The target was the molybdenum cofactor biosynthesis protein MoaE, from the TACK group.

Target sequence: MIKPGIYPKNSTDLFKLTNEIQESIKEKDVGAMVTFLGISKENSTISNKKVKSVTIEAYKDEADKIIEKICLELKSKYSLNYISIIHLEGEFLPTEPIVAVIVAAGTRQQAFNALTEAIERYKKEPPIFKKENYTDGSSYWIS

Starting minibinder sequence: MIDVVIVRKGNRLKVWVEGKKYNLEKKISSSDDNGVFRLILPDDIDLEEELKKIIEVIEEEFS

All structures and effects on binding described here were predicted by computer, and none was measured in a laboratory.

Trial 1 made the change D32S in the starting design, which served as the first template, and predicted binding stayed about the same. The binder's loop residue D32 had formed a backbone hydrogen bond with target K41 and a hydrogen bond with target T45. Serine only grazed K41, and the neighbouring binder S31 lost its own backbone bond to that lysine. These loop bonds therefore seemed to contribute little, and the template kept D32.

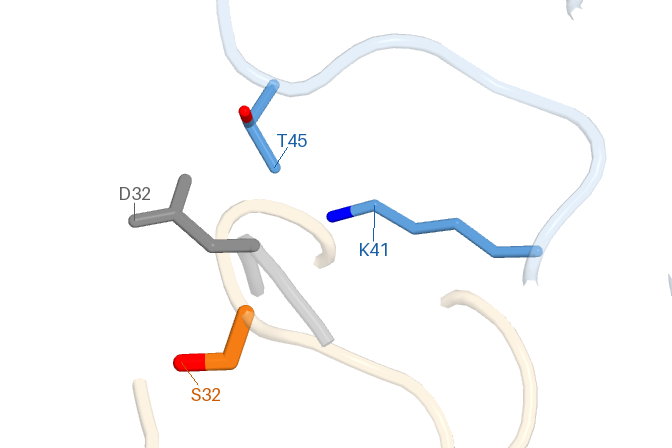
D32S beside target K41 and T45, with the old side chain in gray, the new one in orange and target residues in blue. Dashes in these pictures mark polar contacts in a single prediction; the text follows the consensus of the predictions, so the two can differ.

Trial 2, N34L, was expected to hurt. Binder N34, in the loop leading into strand 3, had shared a main-chain hydrogen bond with target I39. With leucine there, the binder could not be placed reliably on the target. Leucine has the same backbone groups as asparagine, so the trouble may have been that a branched, nonpolar side chain suited this loop poorly. The change was dropped.

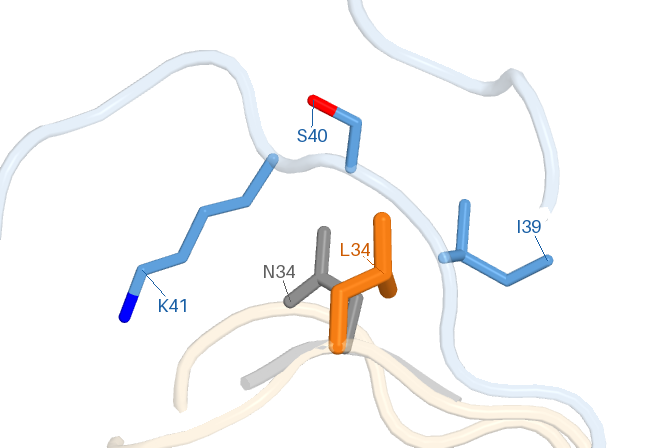
N34L with target I39, S40 and K41.

L39R, in trial 3, brought a large predicted loss and was discarded. From strand 3, binder L39 had rested against target V34 and F112, both hydrophobic. The arginine variant had no dependable bound arrangement, leaving no new contacts to inspect. A likely cause was the cost of taking a charged group out of water and putting it against a nonpolar patch.

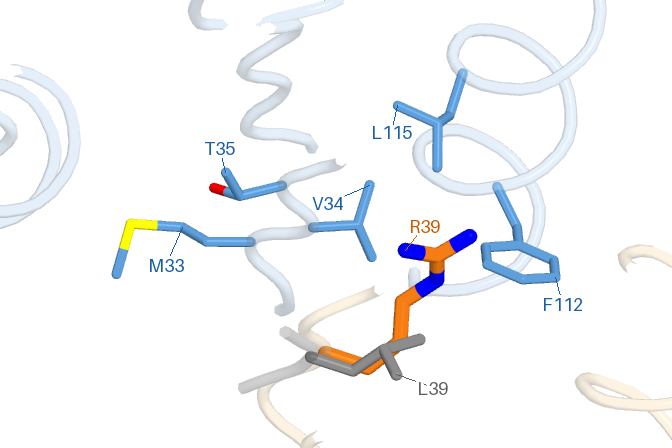
L39R laid onto the template's pose, among target M33, V34, T35, F112 and L115.

In trial 4, V36P was expected to hurt badly. The backbone of binder V36 had hydrogen-bonded to that of target L37, part of the pairing between binder strand 3 and a target strand. Proline lacks an amide hydrogen to donate, and its ring restricts the backbone, so it probably disrupted this pairing. The prediction settled on no trustworthy complex, and valine stayed.

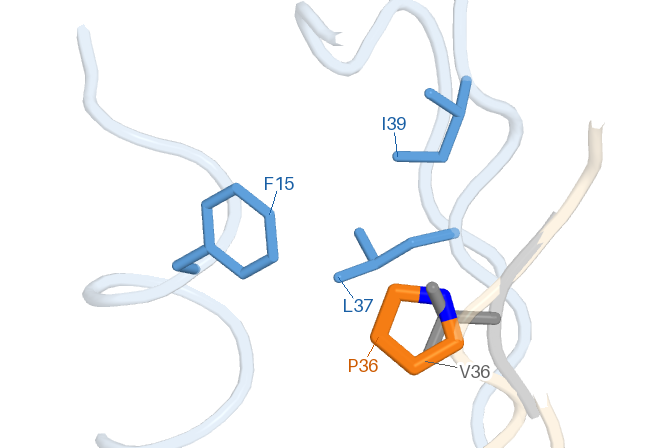
V36P superimposed on the template's pose, near target F15, L37 and I39.

Trial 5 introduced N34D and gave a predicted gain. Aspartate preserved the binder loop's main-chain bond with target I39 and also settled against target I39 and K41. It is nearly the same shape as asparagine but negatively charged, which may have suited the nearby lysine, although no salt bridge appeared between them. Together with the leucine result, this suggested a preference for a small polar side chain, ideally an acidic one. The variant became the template.

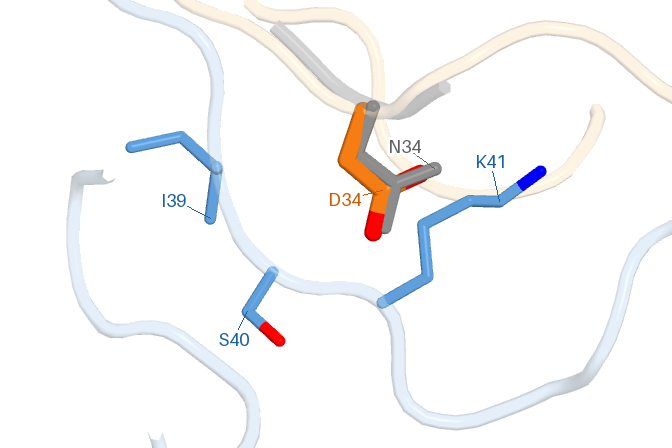
N34D alongside target I39, S40 and K41.

With V57L, trial 6 left predicted binding essentially unchanged. Binder V57, on helix 1, had leaned on target F112, and leucine did the same. Both side chains are hydrophobic and suit an aromatic ring, and the longer one found no additional partner. The template retained valine.

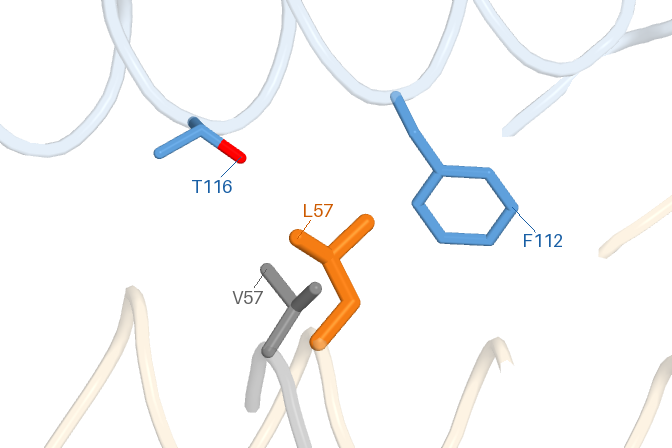
V57L facing target F112 and T116.

Trial 7 tested F37M, and the result was a large predicted loss. Binder F37, on strand 3, had lain against target F36 and L115, touching both a strand and a helix. With methionine, the binder's position became uncertain. Since methionine is also hydrophobic, greasiness alone was apparently not enough, and the broad, rigid ring may have filled this space as a flexible chain could not. F37 was kept.

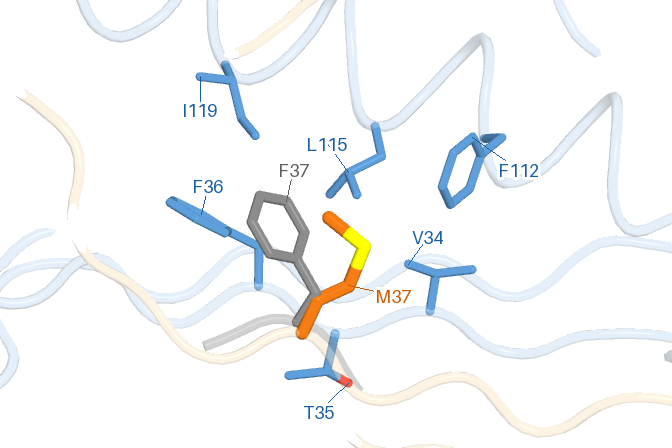
F37M surrounded by target V34, T35, F36, F112, L115 and I119.

G35A, the change in trial 8, was expected to help. Glycine on binder strand 3 had only brushed the target stretch from F36 to I39, whereas alanine's methyl group sat against target F36. Elsewhere, binder D33 gained a salt bridge with target K130 and binder V36 met target I39, while binder V57 eased away from target F112. Alanine may have both filled a small gap and made the strand less flexible. It joined D34 in the template.

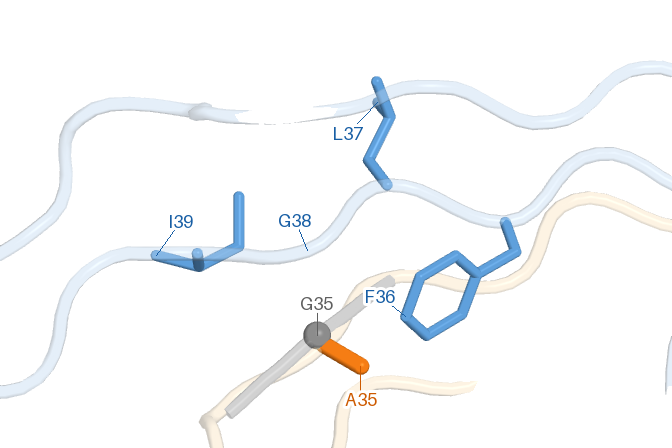
G35A next to target F36, L37, G38 and I39.

Trial 9, L39W, was predicted to be roughly neutral. Tryptophan maintained the binder strand's contacts with target V34 and F112 and extended to target R108 and A111. The site evidently had room for a large aromatic group, but touching more of the target did not translate into a modelled advantage. Leucine remained in the template.

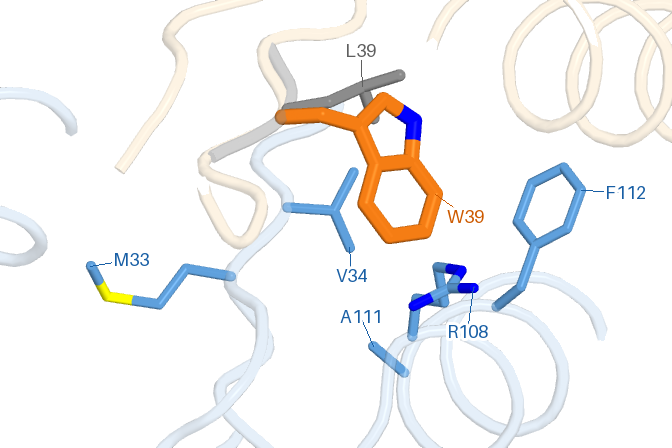
L39W among target M33, V34, R108, A111 and F112.

In trial 10, the reversal D34N produced a large predicted loss. Asparagine still bonded to the backbone of target I39 and lay against that residue, but gave up the close contact with target K41. The salt bridge from binder D33 to target K130 disappeared, as did the contact of binder L41 with target R108, and binder K53 came near that similarly charged arginine. A new contact between binder V36 and target L37 did not compensate. The result strengthened the inference that negative charge mattered here, and D34 stayed.

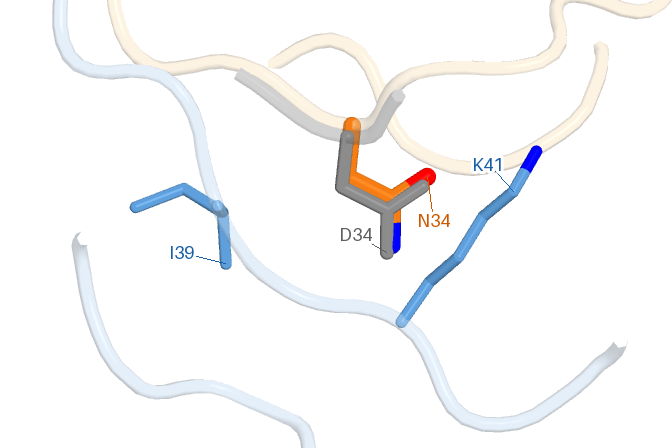
D34N beside target I39 and K41.

I40L made little predicted difference in trial 11. Either isomer on binder strand 3 paired with the backbone of target M33 and rested against that residue. Added contacts, from binder M1 to target V30 and from binder V36 to target L37, brought no evident benefit. The branching of this hydrophobic side chain seemed unimportant, and the template kept isoleucine.

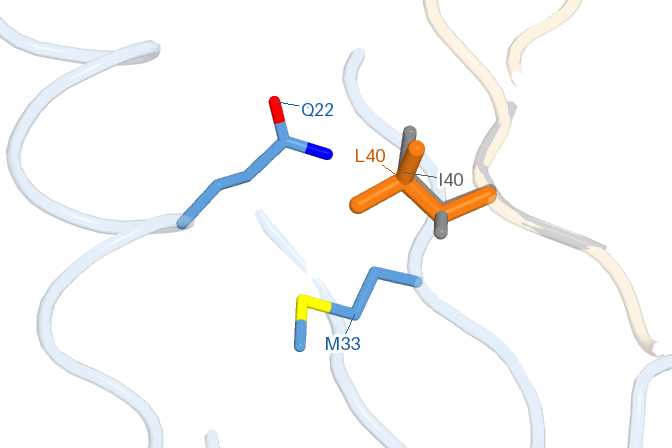
I40L with target Q22 and M33.

Trial 12 repeated V57L, and this time it was expected to help. Since G35A, valine on binder helix 1 had only skimmed target F112 and T116, and leucine restored close contact with F112. Binder V36 also gained contact with target L37, while binder D33 lost its salt bridge with target K130, suggesting that the bridge was dispensable. Leucine's extra reach probably counted now because there was a gap to close, whereas in trial 6 valine had already reached the ring. L57 entered the template.

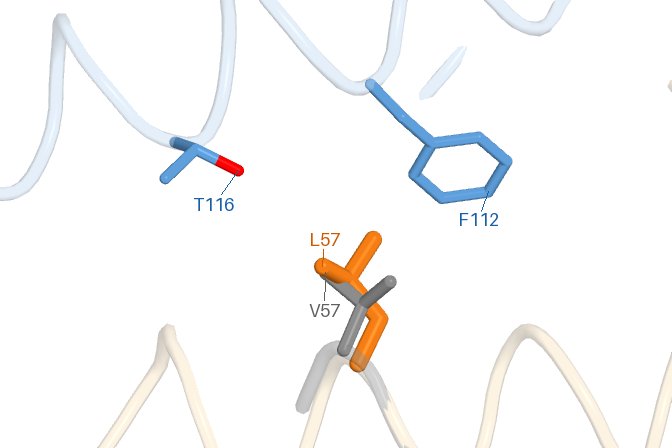
V57L near target F112 and T116.

Trial 13 combined I45Y+E50D, for a large predicted loss. In a binder loop, tyrosine pressed against target R108, which I45 had scarcely reached. On binder helix 1, aspartate retained both the close contact and the salt bridge that E50 had made with R108. Binder V36 lost its contact with target L37. These modest differences did not explain so large an effect, and neither change was tried alone, so the blame could not be assigned. Both were dropped.

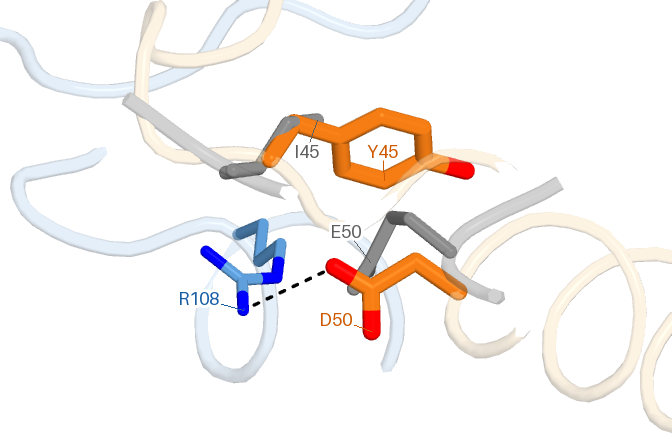
I45Y+E50D around target R108.

The change in trial 14, L41M, was expected to hurt and was not kept. Leucine and methionine on binder strand 3 both lay against target R108, so the contacts offered no explanation. One possibility was that branched leucine fitted the nonpolar stem of the arginine better than the more flexible methionine did.

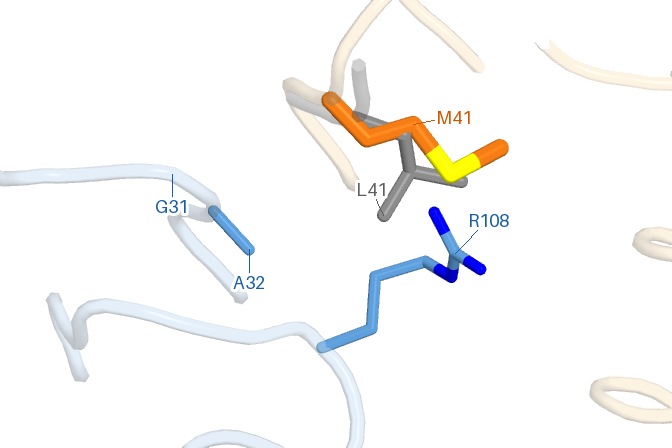
L41M beside target G31, A32 and R108.

D32G+L39F gave a predicted gain in trial 15. Glycine kept the binder loop's backbone hydrogen bond with target K41, phenylalanine kept the strand's contacts with target V34 and F112, and binder R38 drew closer to target Q22. The ring may have fitted the hydrophobic patch more snugly than leucine or the bulkier tryptophan, or glycine may have relaxed the loop. Neither change was isolated, so the credit belonged to the pair, and both passed into the template.

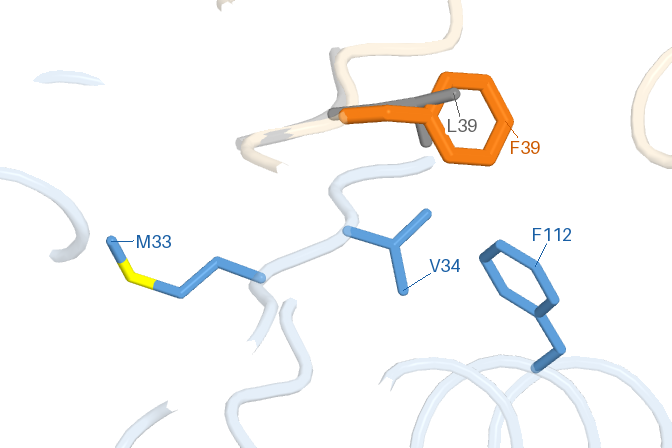
L39F with target M33, V34 and F112.

Trial 16 paired R38K+E61I, and predicted binding held about level. Lysine on binder strand 3 kept the main-chain bond with target T35 and the contact with target Q22, but lost arginine's hydrogen bonds to target N19 and Q22. On helix 1, isoleucine touched target T116, as glutamate had, and added target I119. Binder F37 and L41 gained contacts with target L115 and F112 respectively, while binder F62 withdrew from target F112, L115 and T116. Gains and losses may have cancelled, and the template was left as it was.

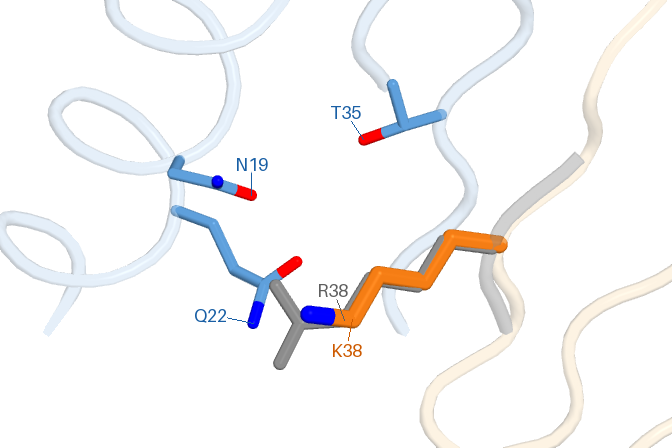
R38K beside target N19, Q22 and T35.

The best design overall was thus the one from trial 15. It carried D32G+N34D+G35A+L39F+V57L, had a confidently modelled interface, and was predicted to bind far better than the starting design.

Final sequence: MIDVVIVRKGNRLKVWVEGKKYNLEKKISSSGDDAVFRFILPDDIDLEEELKKIIELIEEEFS

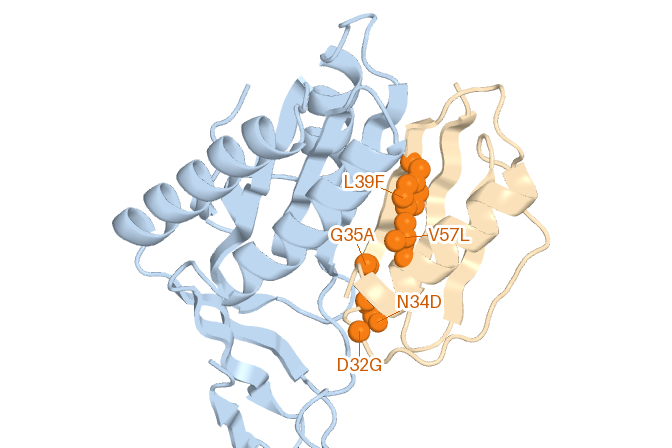
The whole final complex, with the target in pale blue, the binder in pale orange and the side chains that differ from the start as orange spheres.

The predictions favored a binder that paired a strand with the target's, joining the backbones of binder positions 34, 36, 38 and 40 to target I39, L37, T35 and M33. Along that stretch of the binder, they preferred aspartate at 34 near target K41, and alanine at 35 and phenylalanine at 37 against target F36. Position 39 called for a hydrophobic side chain against target V34 and F112; phenylalanine fared best, though it was tried only together with glycine at 32. Either isoleucine or leucine served at 40.

Around the strand, the favored design covered target F112 with the nonpolar binder residues I54, L57 and F62. It met target R108 with binder L41 and the acidic E50, and target K123 with binder D33. The predictions argued against proline at binder position 36, arginine at 39, leucine or asparagine at 34, methionine at 37 or 41, and the combination I45Y+E50D. Extra contacts alone did not reliably bring a predicted gain, and the pattern favored side chains that fitted their local gaps while leaving the backbone pairing intact.